A lysine stands out on this target, held in a loop with greasy isoleucines close by, so a binder settling here must satisfy a positive charge and cover oily surface at once. The target is the FlgN protein from Pedobacter; FlgN proteins are known as chaperones for parts of the bacterial flagellum. The binder is a small protein of 65 residues. Every structure and every verdict on binding below was computed; nothing was measured in a laboratory.

Target sequence: METLINSTLSDELQELYLENKEWLSDILFLEDEMRFFKNLFDQVLSGKIERENLQQLEMISASLNVILERRKQLKNVLECRKSQLEQLLGGNAVKIEIELIEEDAAIIAEIKSLMAAEKLLKDELFTLAEQQKANTGPIVSRPLKVQRYSIF

Starting binder sequence: SEAEKEELRAYIRKLIEKLLKYAGPEERAILEEVRRQLPRMSEQLLSRVSDLLIIPLIRAVRRHQ

Co-folded model of the target and the binder:
Amino acid sequence: METLINSTLSDELQELYLENKEWLSDILFLEDEMRFFKNLFDQVLSGKIERENLQQLEMISASLNVILERRKQLKNVLECRKSQLEQLLGGNAVKIEIELIEEDAAIIAEIKSLMAAEKLLKDELFTLAEQQKANTGPIVSRPLKVQRYSIF
Amino acid sequence: SEAEKEELRAYIRKLIEKLLKYAGPEERAILEEVRRQLPRMSEQLLSRVSDLLIIPLIRAVRRHQ
Repeated sequence: METLINSTLSDELQELYLENKEWLSDILFLEDEMRFFKNLFDQVLSGKIERENLQQLEMISASLNVILERRKQLKNVLECRKSQLEQLLGGNAVKIEIELIEEDAAIIAEIKSLMAAEKLLKDELFTLAEQQKANTGPIVSRPLKVQRYSIF
Repeated sequence: SEAEKEELRAYIRKLIEKLLKYAGPEERAILEEVRRQLPRMSEQLLSRVSDLLIIPLIRAVRRHQ
């Protein structure tokens, strides 16, 4: 019966939709963390800057910009994907784009890569901020996000 | 319409190509038989087959994460 097939397909699409919403939540949390790191970086820049750290500071600034741009692009992908899944769950007869299904692996890989890049940035930034402790107040530490991905 | 049927056949062929990446020997035989039968299927049957093949593709992609 076509009703059983449609019910089973609807369940699978709902799983994709819920997964997509969780990914959006992860990316929004990443954005909040990156804003905190950007503020901390600005504090480091306002203090005494040792000449030997200039190259590392340039690398951190570039990493901040790259991570924020990658996050922006991934958010756009996830928002578009969310809209497509909402249309499909609304009972439209439009055929599912196969690429929407296959995107799953690429999205997971990008999220894991962004989380790894953020961790490296955090470690580098906290090291520099510790070196400047006398010029700045105590650094407010934020807990690492609980990872849902097996690599972390 | 015949144009719509050919669009469905092309879509199903793509689904089968993707599913064959995950298929074991029994699943491969089923998919190849479905592909062979496509020219004989009505538009209604083609639409149902496309919906049936989407489900295992979603499951296969998610299982291989």

The lysine is K95. Around it lie the loop residues A93 to E97, the target's first helix (I5, T8, L9, E12, L16) and a later helix carrying I98, I101 and D104. In the starting model, the binder's helix 1 covered I98, while its helix 3 ran along both target helices, with greasy side chains facing L9 and I101 and charged ones facing E12, E15 and K95.

The first round made the mutation Y11W. Y11, on the binder's helix 1, packed against the target's K95 and I98 and hydrogen-bonded to the backbone of I96. Should Y11W be adopted, the prediction ran, the target would be held far more weakly, so Y11 stayed. The model gave no reliable placement for W11; its larger ring system may simply not have fitted.

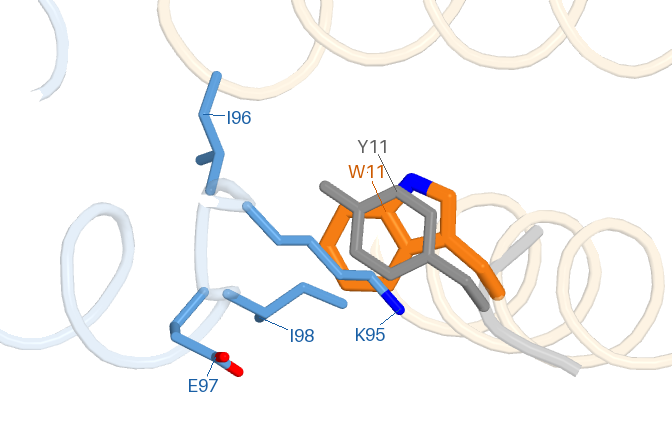
Y11W beside the target's K95, I96, E97 and I98, with the old side chain in gray, the new one in orange and the target's residues in blue. In every panel, a dashed line is a polar contact in that particular model; the description keeps to bonds found in a majority of the models.

Round 2 combined K14M on helix 1 with I55L and R62M on helix 3. K14 lay against the target's I98, I55 against T8 and L9, and R62 against L16 while forming a salt bridge with E15. If all three were made, binding was predicted to be much poorer, and the best design so far was kept. None of the new side chains could be placed with confidence. Losing the positive charge opposite E15 is one plausible cost, but the three mutations cannot be separated.

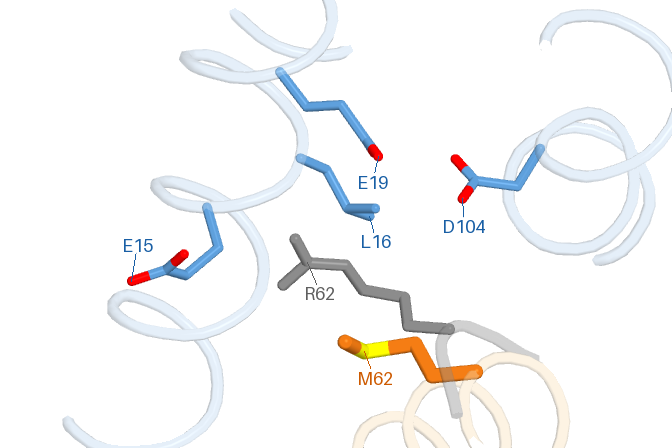
R62M, laid onto the earlier design's pose, near the target's E15, L16, E19 and D104.

Round 3 tested R59F. R59, on helix 3, packed on the target's E12 and paired with its negative charge. With R59F, binding was predicted to come out weaker than for the best design so far, and the arginine was retained. F59 had no dependable position in the model. The likely reason is that phenylalanine carries no charge to answer E12.

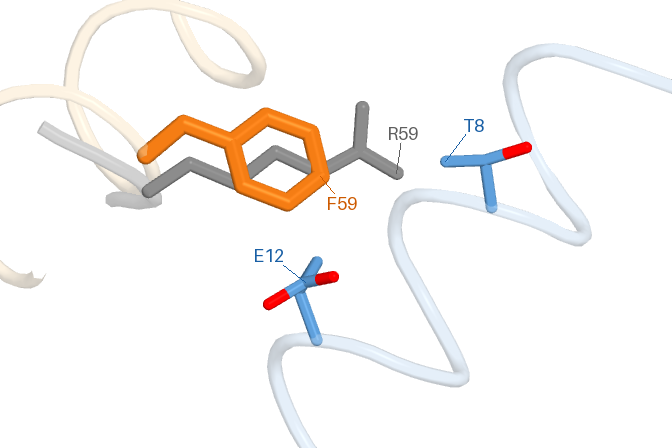
R59F near the target's T8 and E12.

Round 4 took the neighboring greasy position, with I55F. I55 rested on the target's T8 and L9. Should I55F be adopted, the target was expected to be held far more weakly, so the mutation was dropped. The model was unsure where F55 would sit; a bulky ring may be too large for the space isoleucine filled.

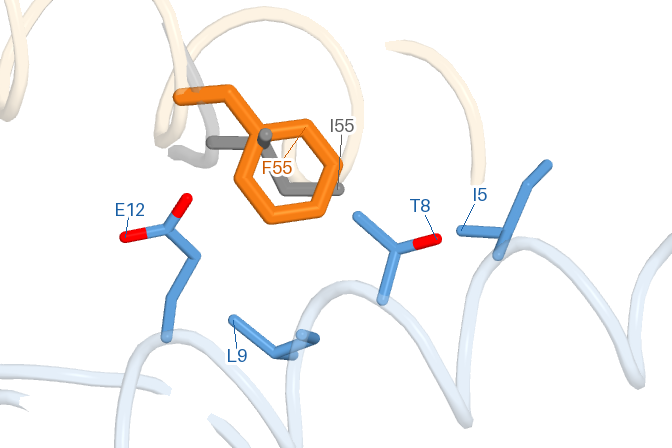
I55F near the target's I5, T8, L9 and E12.

Round 5 brought together L20F on helix 1, I30G on helix 2, and I54A and R59L on helix 3. L20 and I30 had no steady contact with the target. I54 packed on L9, I96 and I101, and R59 paired with E12. If the four were made, binding was predicted to be much poorer, and none was carried forward. No new side chain was placed reliably. Alanine offers less greasy surface than isoleucine and leucine cannot pair with E12, but the blame cannot be divided.

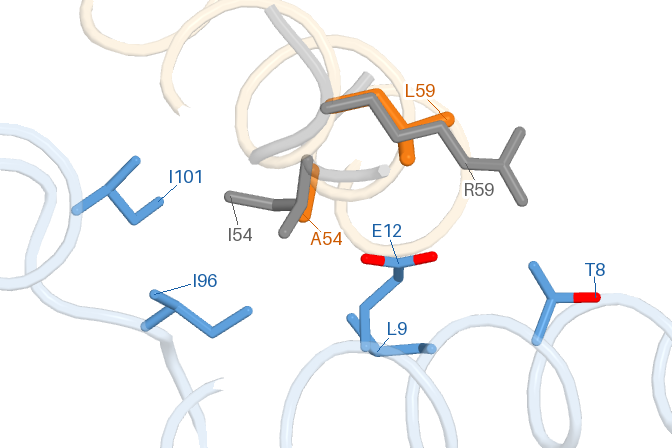
I54A and R59L near the target's T8, L9, E12, I96 and I101.

Round 6 made V61W, near the end of helix 3, where V61 packed on the target's I101 and D104. With V61W, binding was predicted to come out about equal to the best design so far, which was left unchanged. W61 kept those neighbors, reached E102 and A105, and hydrogen-bonded to D104 and to the backbone of I101. Elsewhere, though, Y11 lost I98 and I58 lost L16, which probably offset the gains.

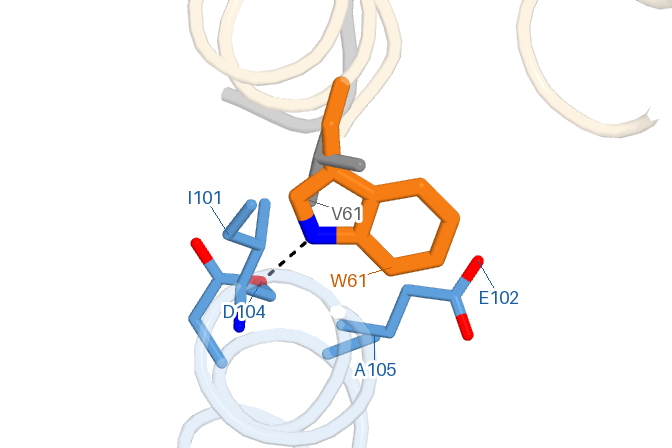
V61W near the target's I101, E102, D104 and A105.

Round 7 changed three residues of helix 1: Y11T, K14A and L15M. All three originals packed on the target's I98, and Y11 also touched K95 and hydrogen-bonded to the backbone of I96. Should the trio be adopted, the target was predicted to be held far more weakly, and the originals stayed. The new residues had no trustworthy placement. Threonine and alanine are smaller and would cover less of I98, though no single mutation can be blamed.

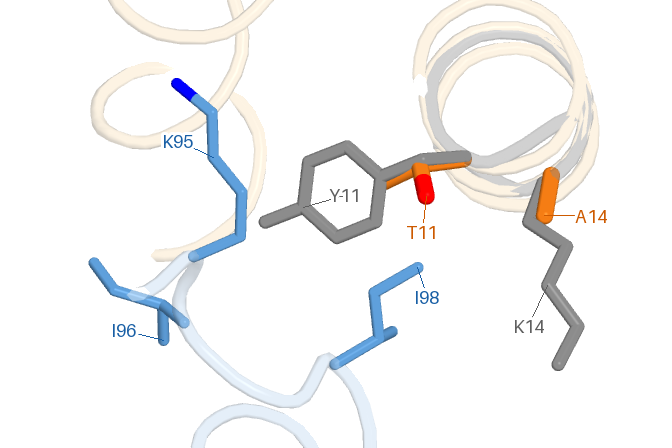
Y11T and K14A, laid onto the earlier design's pose, near the target's K95, I96 and I98.

Round 8 returned to position 59 with R59E, replacing the arginine that paired with the target's E12. If R59E were made, binding was predicted to be poorer, so R59 remained. E59 was not confidently placed. The probable cause is plain: a negative charge now faced another negative charge.

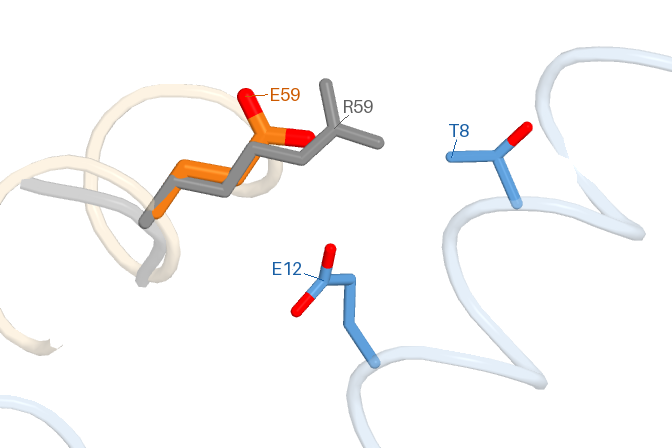
R59E near the target's T8 and E12.

Round 9 made R48N, at the start of the binding stretch of helix 3. R48 only grazed the target's M1. With R48N, binding was predicted to come out stronger than for the best design so far, and N48 was carried forward. N48 packed on E2 and hydrogen-bonded to it, so the likely benefit is a polar partner that the arginine had lacked.

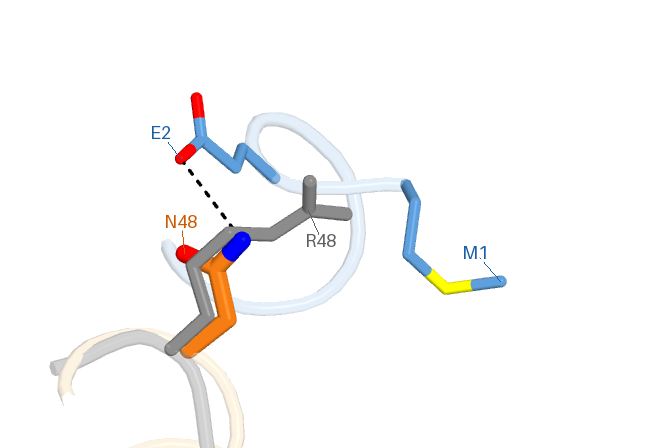
R48N near the target's M1 and E2.

Round 10 tried R59F again, now alongside N48. R59 still packed on E12 and formed its salt bridge there. Should R59F be adopted, the target was again expected to be held more weakly, and the mutation was refused. This time F59 had a clear position, still against E12, but the salt bridge was gone, which probably explains the loss.

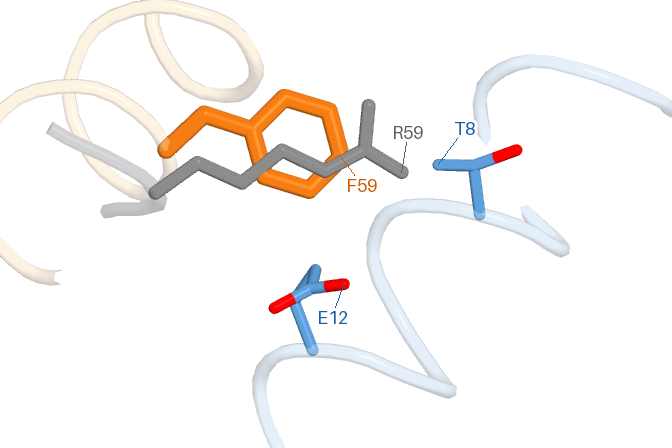
R59F, in the design carrying N48, near the target's T8 and E12.

Round 11 made K18M on helix 1. K18 lay along the target's I98 and E102 and formed a salt bridge with E102. If K18M were made, binding was predicted to be poorer, so the lysine was kept. M18 had no reliable position. Methionine might still cover I98, but it cannot pair with E102's charge.

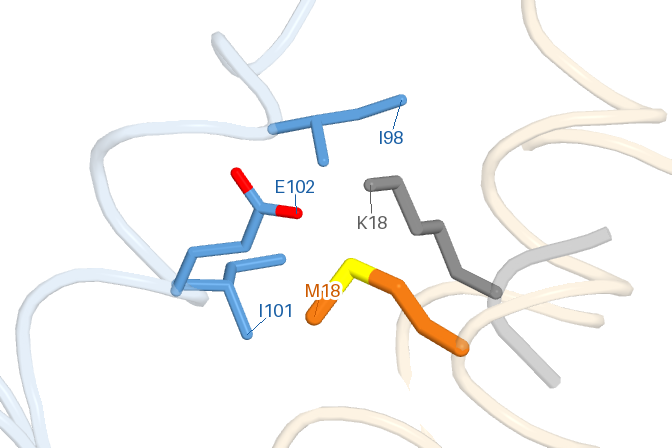
K18M near the target's I98, I101 and E102.

Round 12 made S47E on helix 3. S47 had hydrogen-bonded to the target's K95 in the starting model, but had no steady contact in the best design so far. With S47E, binding was predicted to come out about equal, and the serine stayed. E47 found no steady partner either, which fits the flat result.

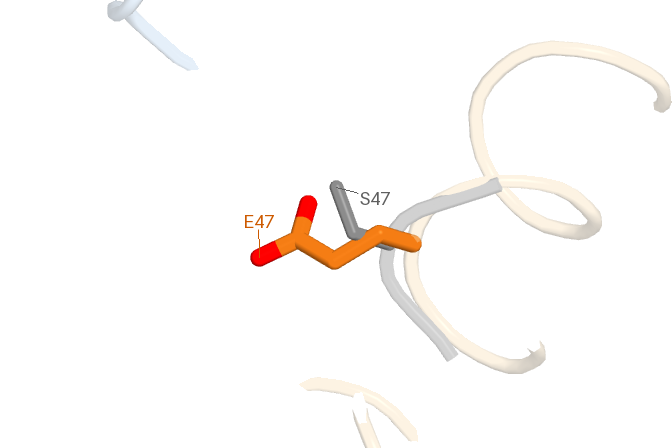
S47E, with no target residue close enough to be drawn.

Round 13 made D51N, one turn further along helix 3. D51 had paired with K95 in the starting model, but now only brushed the target's I5, N6 and L9. Should D51N be adopted, the target was predicted to be held about equally tightly, so D51 was kept. N51 packed on L9, apparently too small a change to matter.

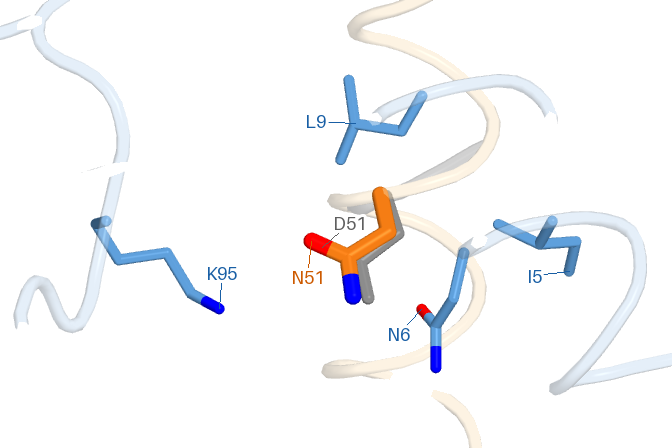
D51N near the target's I5, N6, L9 and K95.

Round 14 joined S47E and D51N with V49T, also on helix 3. S47 and V49 had no steady contact, and D51 only grazed I5, N6 and L9. If the three were made together, binding was predicted to be better, and all were carried forward. E47 now formed a salt bridge with K95, while N51 packed on L9 and hydrogen-bonded to K95; T49 touched nothing steadily. Answering the lysine's charge probably helped, but V49T's share is unknown.

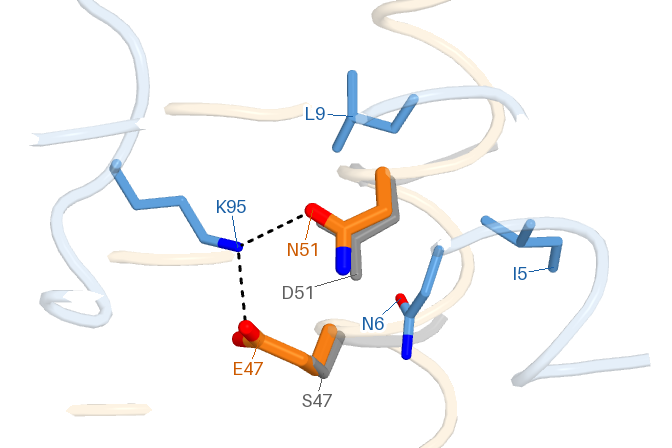
S47E and D51N near the target's I5, N6, L9 and K95.

Round 15 made I58M, in the greasy middle of helix 3, where I58 packed on the target's E12, L16 and I101. With I58M, binding was predicted to come out weaker than for the best design so far, and I58 stayed. M58 kept all those contacts and added L13, so its own contacts do not explain the result. Elsewhere R62 lost a salt bridge with E19, a possible cost.

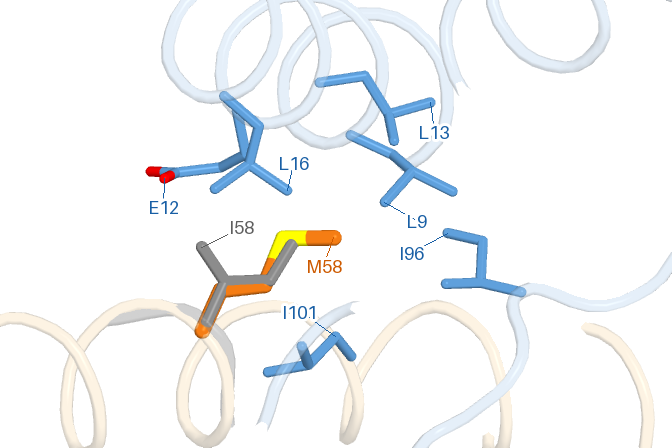
I58M near the target's L9, E12, L13, L16, I96 and I101.

Round 16 made I54V, trimming a helix 3 side chain that packed on L9 and I96. Should I54V be adopted, the target was predicted to be held more tightly, and V54 was carried forward. It touched the same two residues as before, so the contacts do not show why; a slightly better fit is only a guess.

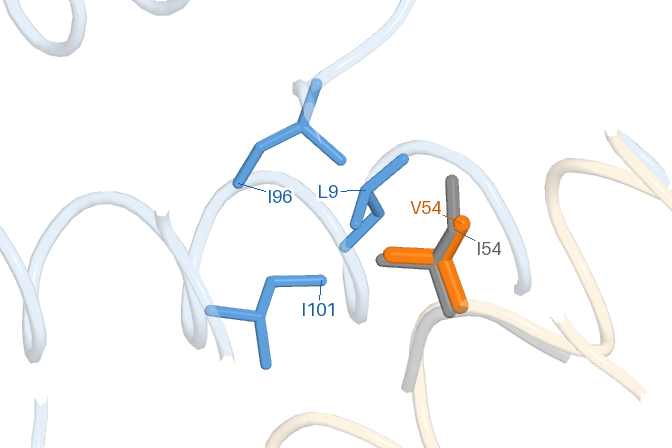
I54V near the target's L9, I96 and I101.

Round 17 combined Y11F on helix 1 with I58M and R59F on helix 3. Y11 packed on K95 and I98 and hydrogen-bonded to the backbone of I96, I58 packed on E12, L16 and I101, and R59 paired with E12. If the set were made, binding was predicted to be much poorer, and it was set aside. No new side chain had a dependable position. Losing R59's charge likely contributed, as in earlier rounds, but the shares cannot be split.

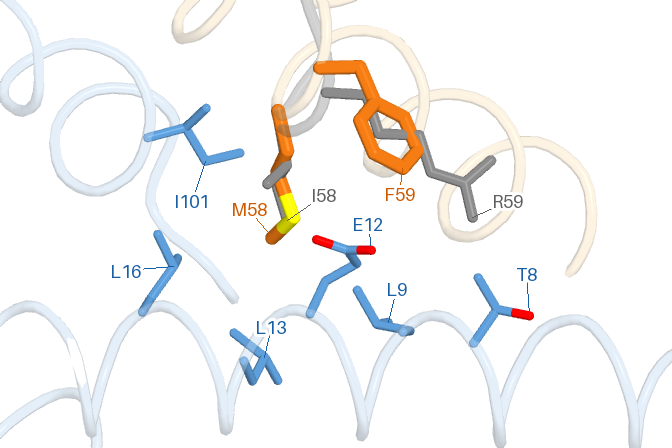
I58M and R59F near the target's T8, L9, E12, L13, L16 and I101.

Round 18 combined Y11F, I30R on helix 2, and P56M and I58M on helix 3. Y11 and I58 had the contacts just described; I30 and P56 had none that were steady. With these four, binding was predicted to come out far stronger than for the best design so far, and all were carried forward. The binder shifted on the target. F11 kept K95 and I98 without the hydrogen bond, and M58 moved to L100, I101 and D104. E33 and V34 reached M1, and L45 reached E2, while K14 and L15 lost I98. The new pose may matter more than any one contact, and the credit cannot be assigned.

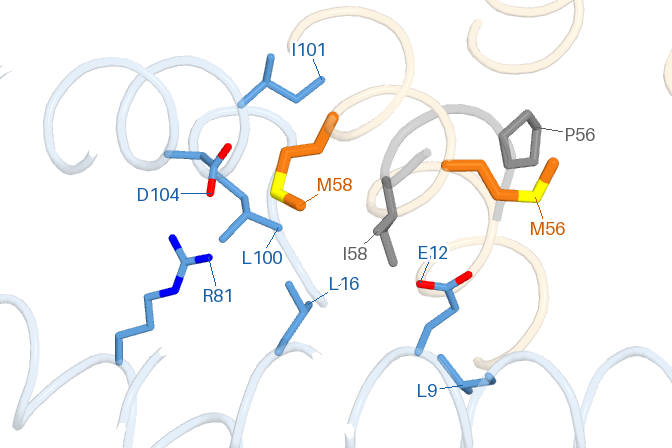
P56M and I58M near the target's L9, E12, L16, R81, L100, I101 and D104.

Round 19 made E33V on helix 2, where E33 now packed on the target's M1. Should E33V be adopted, the target was predicted to be held about equally tightly, so E33 stayed. V33 packed on M1 as well, which fits the lack of change.

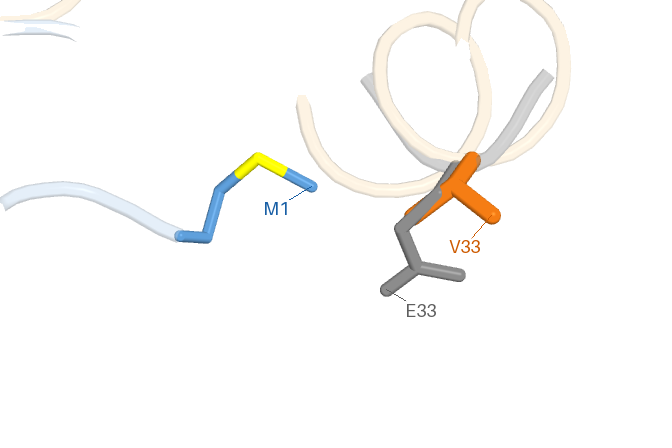
E33V near the target's M1.

The overall best was therefore the design from round 18, predicted to bind far better than the start. It carries Y11F, I30R, S47E, R48N, V49T, D51N, I54V, P56M and I58M.

Final binder sequence: SEAEKEELRAFIRKLIEKLLKYAGPEERARLEEVRRQLPRMSEQLLENTSNLLVIMLMRAVRRHQ

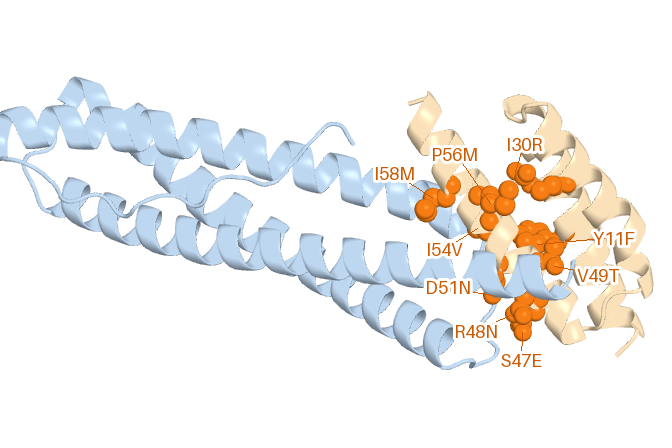
The whole final complex, with the target in pale blue, the binder in pale orange and the side chains that differ from the start as orange spheres.

What does this target want from a binder? The predictions favor a helix 3 that carries most of the interface, with helix 1 covering K95 and I98. Position 59 gives the firmest lesson: keep arginine opposite E12, since phenylalanine and glutamate each did worse alone. R62 also sits among acids, E19 and D104 in the final model, though its removal was tried only in company. K18 was favored over methionine before the pose shifted.

Greasy side chains belong at 52, 54, 55, 57, 58 and 61, facing the two target helices, but size matters. Valine was favored at 54 and isoleucine over phenylalanine at 55, while valine and tryptophan came out level at 61. Methionine at 58 did worse alone and well only within the round 18 set, so it depends on its surroundings. At 11, a single aromatic ring is the safer choice: tryptophan did far worse, and phenylalanine appeared in both a much poorer and a much better combination.

Near the loop and the start of the target's first helix, small polar residues suit 48 and 51. In the final model N48 hydrogen-bonds to N6, and N51 to the backbone of V94 and I96. Glutamate at 47 helped only alongside other mutations, and its salt bridge with K95 is absent from the final model. Above all, avoid leaving E12 without a positive partner, and avoid forcing bulk into spaces that smaller side chains already fill.